Target, a DNA primase sequence: MQEVSPQILADEQPQMIEVTLSEFDELVLDKKALDRLIENPDFNRIIIGKYFALESDRLVGLIKSTNTAAIRDRATIVEKLAGIGYMEAFLRQLGTSLTGIDNPEQRLELLRQIDEFNKQEIETVEGV

Starting nanobody, numbered sequentially along the chain: EVQLVESGGGLVQAGGSLRLSCVASGIIIADHDLAWYRQPPGNERDWVATIVLGKPNYADSVKGRFTVSRDNAKNTLYLQMNSLEPEDTATYYCWDMQTKIWGQGTLVTVSS

Backbone model:
């Protein structure tokens, strides 16, 4: 199970908020870069259209084929399909992990929650 | 079973409008990334419009004339096509990115 580790924040001096906010800022930059990429017509035509959609369709067709070469190469065909799936999943995970970040009020609220979390982590570690 | 069923195609004069529908079953389109493609007669299937992470995007050839949208209550994806031109003649397909399922297509013919 993947989650933000409080120990990362607790291992640093009182400026842990800057490190955490720096990591948050990097994620925001990545989301904005992804949005620009998704809005690019060439990305939509080539990566989504030709690779995710049409190449996937072609590879699935090969899995169904009784052609001797397709049967022999089935493991490679499956690997190519998985590769498409992993790239799509990576892009979707990046795009959905910060849903709502484009809204300034939601962004400010997320930053407040990170700041409150960092305060609690500092107090917990020091009180040990 | 996941199904996408397109409708709304037909014959229309240049300059006219059509609205295509893609009714989905087996998925909730609000949670999915979706696209419209078209295949002109004798040509390869080509990208028209996408809704990815809620953001619509369009091929240059249709930008400003076509609008993709969805009605989550009806589980339906739409393509509003305005100012149609003869080169828009094609079979139009909807596609779901997560399941990789295609619809059966609906034919649009634009006459001069």
């Amino acid at each position: 199970m993947q989650e933000v580790s409080p120990q990362i924040l607790a291992d640093e001096q009182p400026q842990m908020i800057e490190v955490t906010l720096s990591e948050f800022d990097e994620l925001v930059l990545d989301k904005k870069a992804l949005d620009r990429l998704i809005e690019n017509p060439d990305f939509n035509r080539i990566i989504i259209g030709k690779y995710f959609a049409l190449e996937s369709d072609r590879l699935v067709g090969l899995i169904k084929s009784t052609n001797t070469a397709a049967i022999r190469d089935r493991a490679t065909i499956v690997e190519k399909l998985a590769g498409i799936g992993y790239m799509e999943a990576f892009l979707r995970q990046l795009g959905t992990s910060l849903t709502g970040i484009d809204n300034p009020e939601q962004r400010l609220e997320l930053l407040r929650q990170i700041d409150e979390f960092n305060k609690q982590e500092i107090e917990t570690v020091e009180g040990v | 079973e996941v199904q996408l069923v397109e409708s709304g195609g037909g014959l229309v004069q240049a300059g006219g409008s059509l609205r295509l529908s893609c009714v989905a079953s087996g998925i909730i389109i609000a949670d999915h990334d979706l696209a419209w493609y078209r295949q002109p007669p004798g040509n390869e299937r080509d990208w028209v419009a996408t809704i990815v992470l809620g953001k619509p995007n369009y091929a240059d050839s249709v930008k400003g004339r076509f609008t993709v949208s969805r009605d989550n209550a009806k589980n339906t994806l739409y393509l509003q096509m305005n100012s149609l031109e003869p080169e828009d003649t094609a079979t139009y397909y909807c596609w779901d990115m997560q399941t990789k399922i295609w619809g059966q297509g609906t034919l649009v013919t634009v006459s001069s």

The site is mostly helical. Target residues I38, I48, F52, A53 and L54 offer hydrophobic surface, with D35, E39 and N44 forming one polar edge and E88 and R92 another. The nanobody's CDR2 lies mainly along target residues 35 to 44, its CDR3 reaches F52, E88 and R92, and framework residues Y37, R45, W47 and W102 add packing. All structures and binding effects here are predictions and may be mistaken.

The first variant carries K100R in CDR3 and leaves predicted affinity about level. The lysine lies against target S56 and forms a salt bridge with E88, whereas the arginine hydrogen-bonds to S56 and gives up the bridge. One polar contact may offset the other. The starting design remains the current lead.

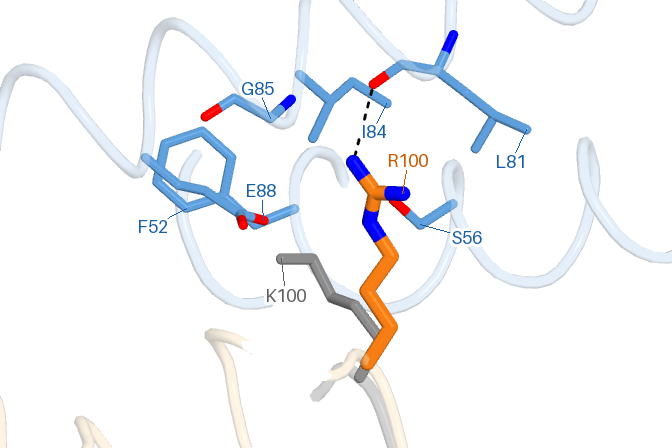
K100R, with the old side chain in gray, the new one in orange, and target residues including S56 and E88 in blue. Only one of the repeated predictions is pictured each time, with dashes for its possible hydrogen bonds; the text counts only contacts that most of the models share.

With N57S in CDR2, predicted binding is stronger. The asparagine hydrogen-bonds to the backbone of target I38. The serine bonds instead to the E39 backbone and to N44, and still rests against E39. A short hydroxyl side chain seems to fit more easily here, and binder D31 and L53 also gain contacts with target R92. This becomes the current lead.

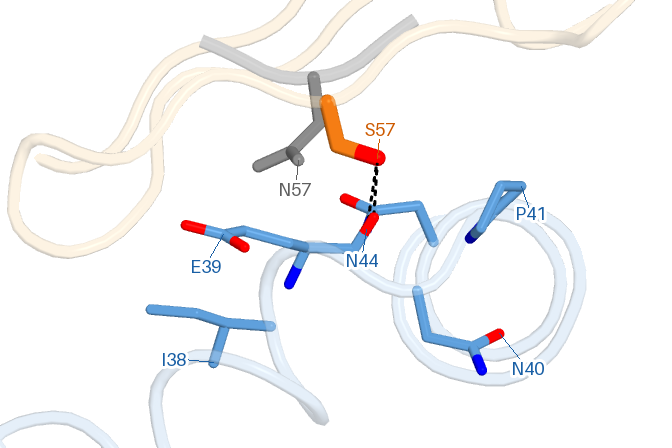
N57S beside target I38, E39 and N44.

Adding T50S and Y58K in CDR2 makes the nanobody more likely to bind, by the model. Serine keeps the threonine's hydrogen bond to target N44, and position 58 only grazes P41 with either residue. Elsewhere, binder Y37, V52 and W102 gain packing on target A53, I48 and L54, respectively. The interface may settle more closely, but neither substitution can be credited alone. Both are carried forward.

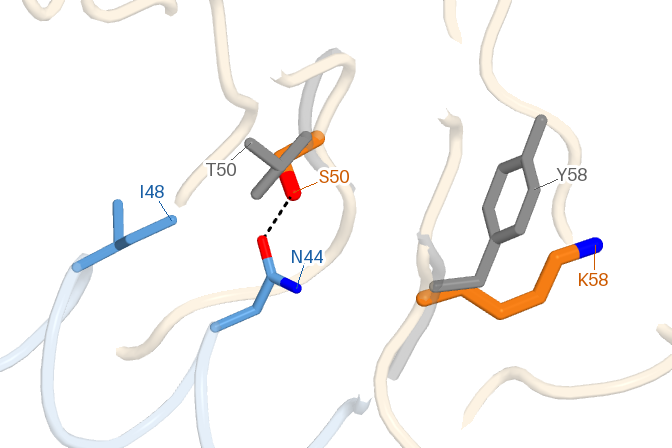
T50S and Y58K, with target N44 and I48.

V52I in CDR2 with M97V in CDR3 brings no real change in predicted binding. Isoleucine covers target I38 and I48 as valine does. The shorter V97 keeps E88 but loses the methionine's reach to I48 and F52, a loss that new hydrogen bonds from binder Y37 and Q98 may balance. Neither substitution is adopted here.

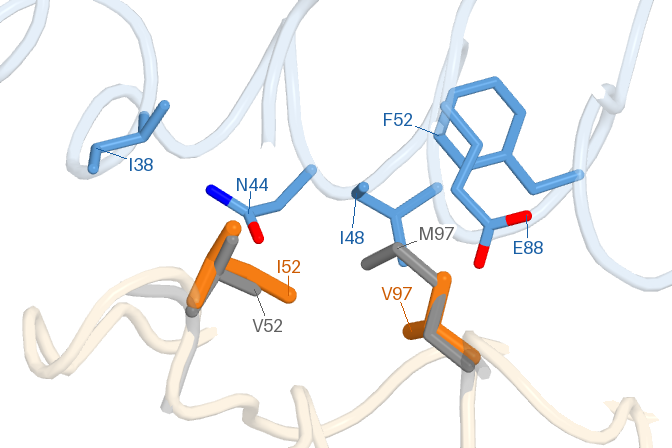
V52I and M97V among target I38, I48, F52 and E88.

When V52I is paired with L53Q in CDR2, predicted affinity rises. I52 again lies on target I38 and I48. Glutamine keeps the leucine's contact with I38 and trades packing on R92 and G95 for a hydrogen bond to the L91 backbone. That bond is a plausible source of the gain, though L53Q is not tested alone. Both enter the current lead, in which S57 no longer bonds to target N44.

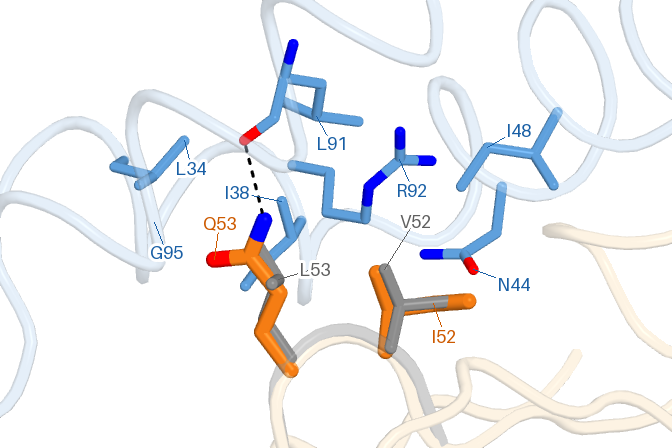
L53Q and V52I near target I38, I48 and L91.

Predicted binding is about the same with S57T. Threonine preserves the hydrogen bond to the target E39 backbone and adds packing on P41 and N44. There seems to be room for a methyl group but little reward for it, and serine stays.

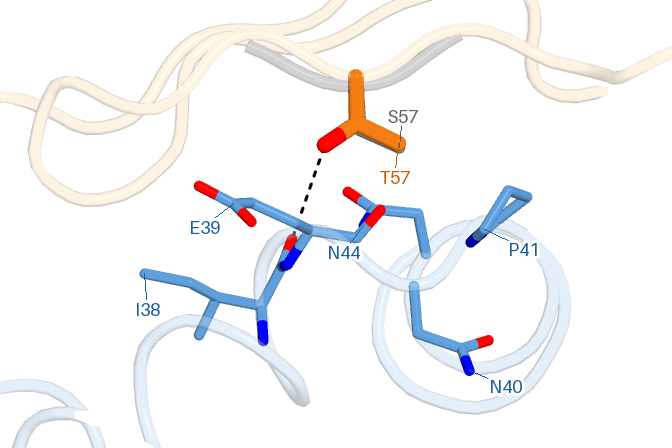
S57T beside target E39, P41 and N44.

The CDR2 pair Q53V and P56K weakens predicted binding. Valine touches target I38, R92 and G95, but its side chain cannot hydrogen-bond to L91. Position 56 hardly meets E39 either way, although removing proline may loosen the loop. Binder I52 and W95 also lose target I48. The current lead stands.

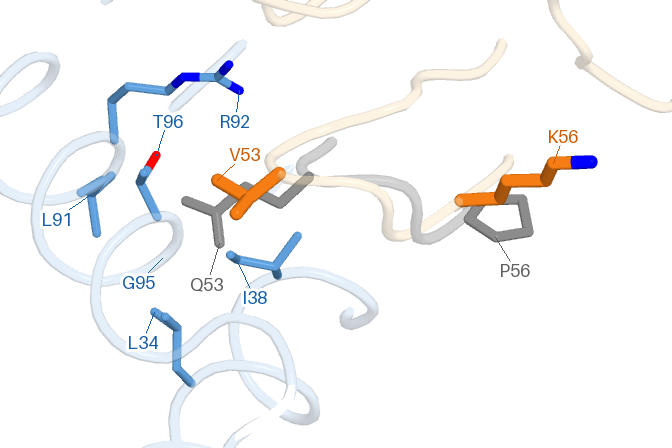
Q53V and P56K, with target I38, L91, R92 and G95.

With K55Y in CDR2 and Q98D in CDR3, predicted affinity falls sharply. Tyrosine keeps the lysine's packing but replaces its salt bridge to target D35 with hydrogen bonds to K31 and D35. Aspartate turns packing on target R92 into a salt bridge. Losing a positive charge beside the acidic D35 and E39 may outweigh that new pairing. Both substitutions are dropped.

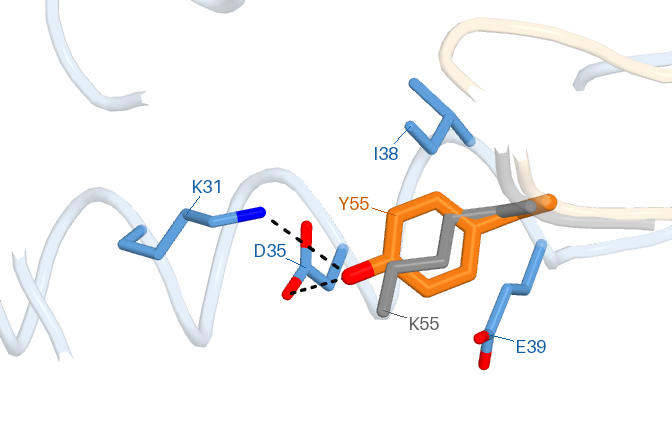
K55Y near target K31, D35, I38 and E39.

A variant carrying S57E and Q98Y is much less likely to bind, by the model, and is set aside. Glutamate loses the hydrogen bond to the target E39 backbone and places a negative charge beside that acidic residue. Tyrosine lies on target R92 as glutamine does. The contacts make position 57 the likelier cause, without isolating it.

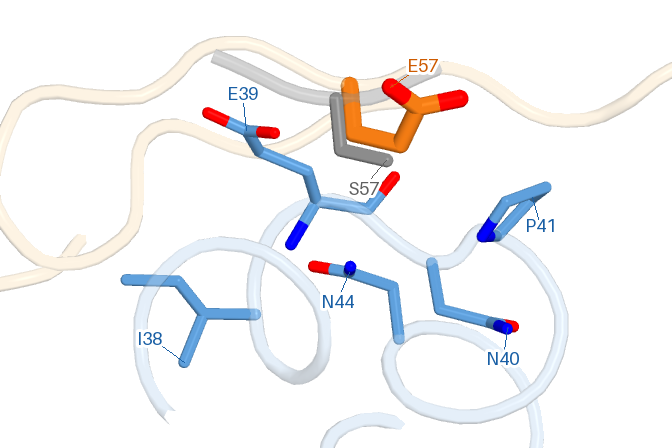
S57E among target E39, P41 and N44.

I52L with S57P gives weaker predicted binding. Leucine retains target I38 and I48 and adds F43, while proline, unable to donate a hydrogen bond, leaves E39 for P41. Framework contacts rearrange and binder W95 loses target I48, suggesting a shifted fit. The current lead is unchanged.

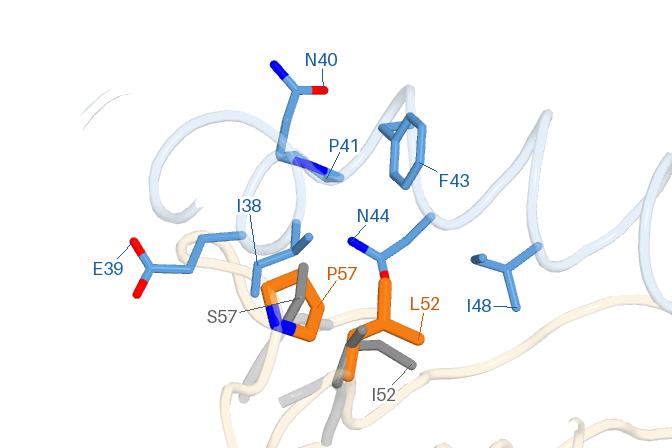
I52L and S57P near target I38, P41, F43 and I48.

For Q53Y with S57F, predicted affinity drops steeply. The aromatic rings replace two residues that hydrogen-bond to the target backbone, at L91 and E39. The model cannot place this variant with confidence, so there are no new contacts to interpret, and it is not kept.

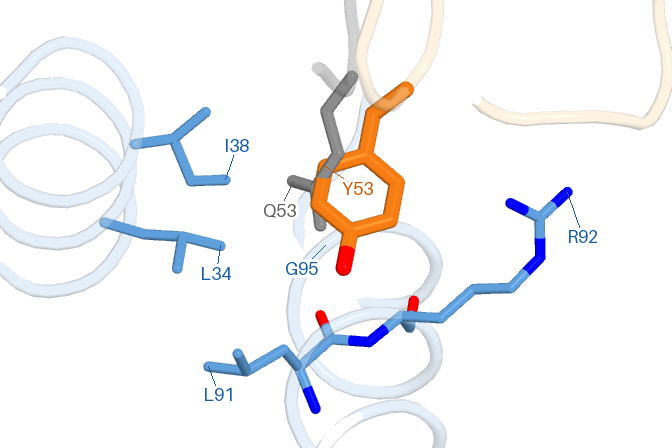
Q53Y, with target I38, L91 and R92.

S57Y alone makes predicted binding much weaker. The ring lies against target I38 and E39 without the serine's hydrogen bond. Binder S50 loses target N44, I52 loses I48 and Q53 loses I38, as if the bulk pries CDR2 away. Serine is retained.

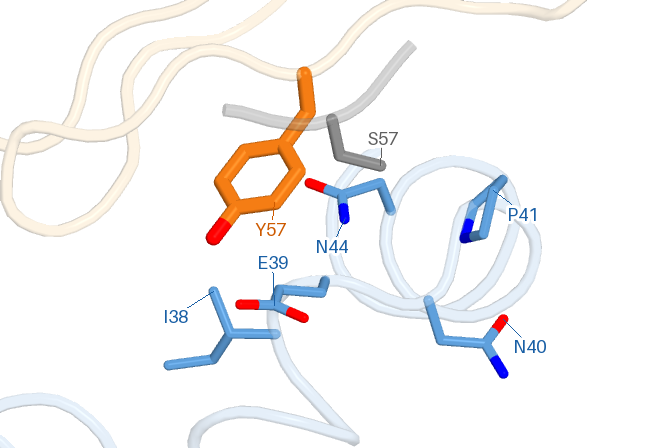
S57Y beside target I38, E39 and N44.

Combining W95M and Q98D in CDR3 lowers predicted affinity. Tryptophan spans target I48, F52 and A53, whereas methionine reaches only A53. D98 again forms a salt bridge with target R92, apparently too little to make up for the lost hydrophobic cover. Neither is carried forward.

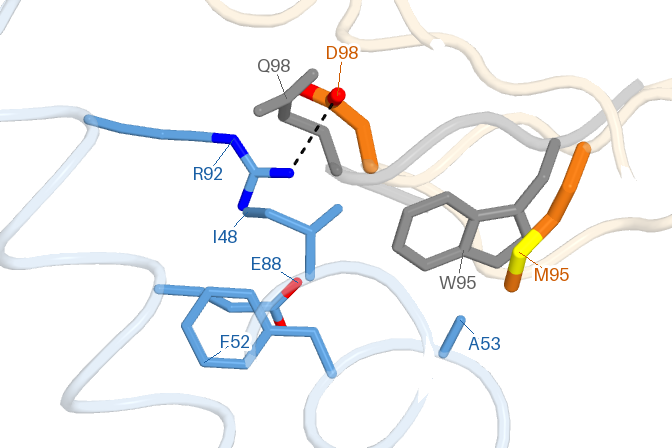
W95M and Q98D, with target I48, F52, A53 and R92.

S57H leaves the nanobody far less likely to bind, by the model. Histidine hydrogen-bonds to the backbone of target I38 instead of E39, but binder W47 loses target P41, and K55 loses its packing on D35 and I38. Even a ring that can hydrogen-bond seems too large here, so the current lead holds.

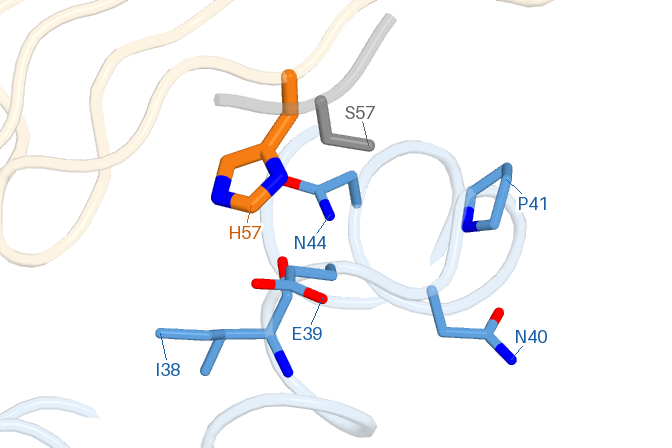
S57H among target I38, E39, P41 and N44.

Predicted binding weakens with Q53F and S57T. Phenylalanine packs on target L34, I38, R92 and G95 but gives up the bond to L91. Threonine now bonds to the I38 backbone, and binder S50 loses target N44. Since S57T alone is neutral, the phenylalanine is probably responsible. The pair is dropped.

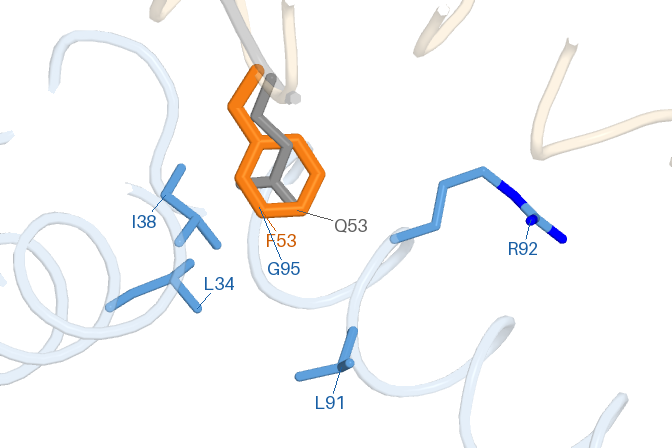
Q53F near target L34, I38, L91 and R92.

I52F together with S57I causes a large fall in predicted affinity. F52 in the binder reaches the same target residues as isoleucine, I38 and I48, while I57 packs on I38, E39 and N44 with no hydroxyl to offer. Binder S50 and W95 lose target N44 and I48, respectively, perhaps through crowding. The current lead stays.

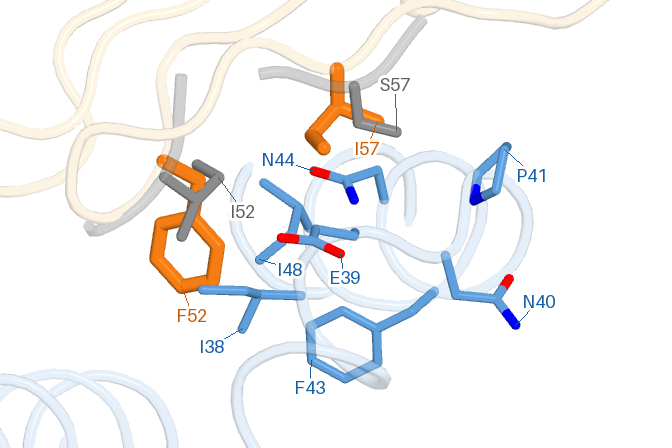
S57I and I52F, with target I38, E39, N44 and I48.

Restoring two starting residues, through S50T and S57N, gives weaker predicted binding. Both hydrogen bonds survive, from position 50 to target N44 and from position 57 to the E39 backbone. The contacts do not explain the loss, though it agrees with the earlier gain from N57S. Both serines remain.

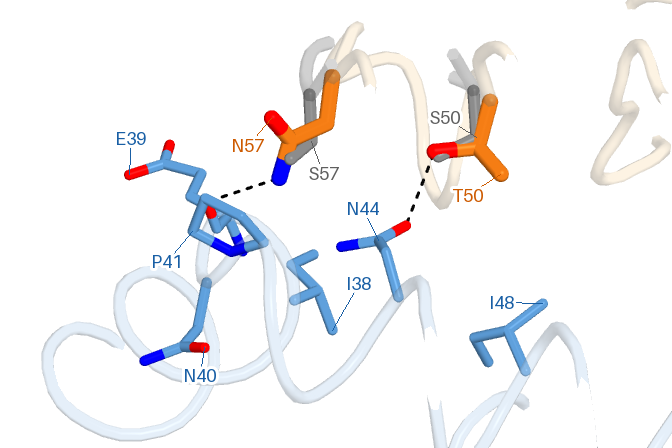
S57N and S50T near target E39, N44 and I48.

The best design overall carries T50S, V52I, L53Q, N57S and Y58K, all in CDR2. Its predicted binding is much stronger than the starting design's, and its interface is modelled with confidence.

Final sequence: EVQLVESGGGLVQAGGSLRLSCVASGIIIADHDLAWYRQPPGNERDWVASIIQGKPSKADSVKGRFTVSRDNAKNTLYLQMNSLEPEDTATYYCWDMQTKIWGQGTLVTVSS

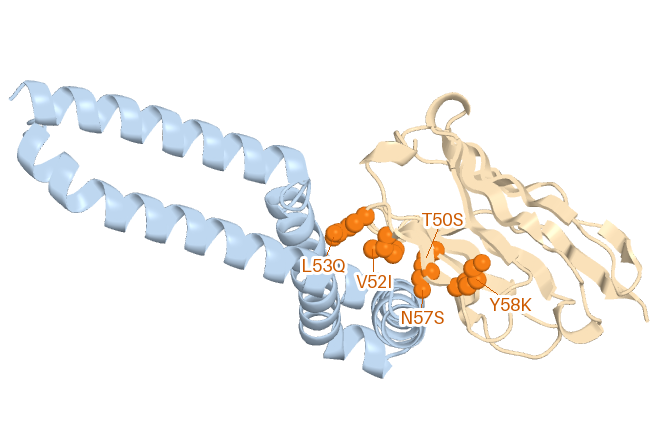
The final complex, with the target in pale blue, the binder in pale orange, and side chains that differ from the start as orange spheres.

Against this target, the predictions favor a compact CDR2 with well-placed polar groups. The clearest preference is at binder position 57, for serine or threonine hydrogen-bonding to the target E39 backbone. Tyrosine and histidine each do much worse there, and no variant with an acidic or nonpolar residue at 57 matches the current lead. The favored neighbors, tested only in combinations, are serine at 50 for target N44, isoleucine at 52 for I38 and I48, glutamine at 53 for the L91 backbone, and lysine at 55 for D35.

The predictions also favor keeping the large W95 over target I48, F52 and A53, with binder Y37, W47 and W102 supplying the surrounding packing. Position 100 accepts lysine or arginine. Aromatic substitutions in CDR2 are best avoided, and a salt bridge from position 98 to target R92 rescues neither variant that has it.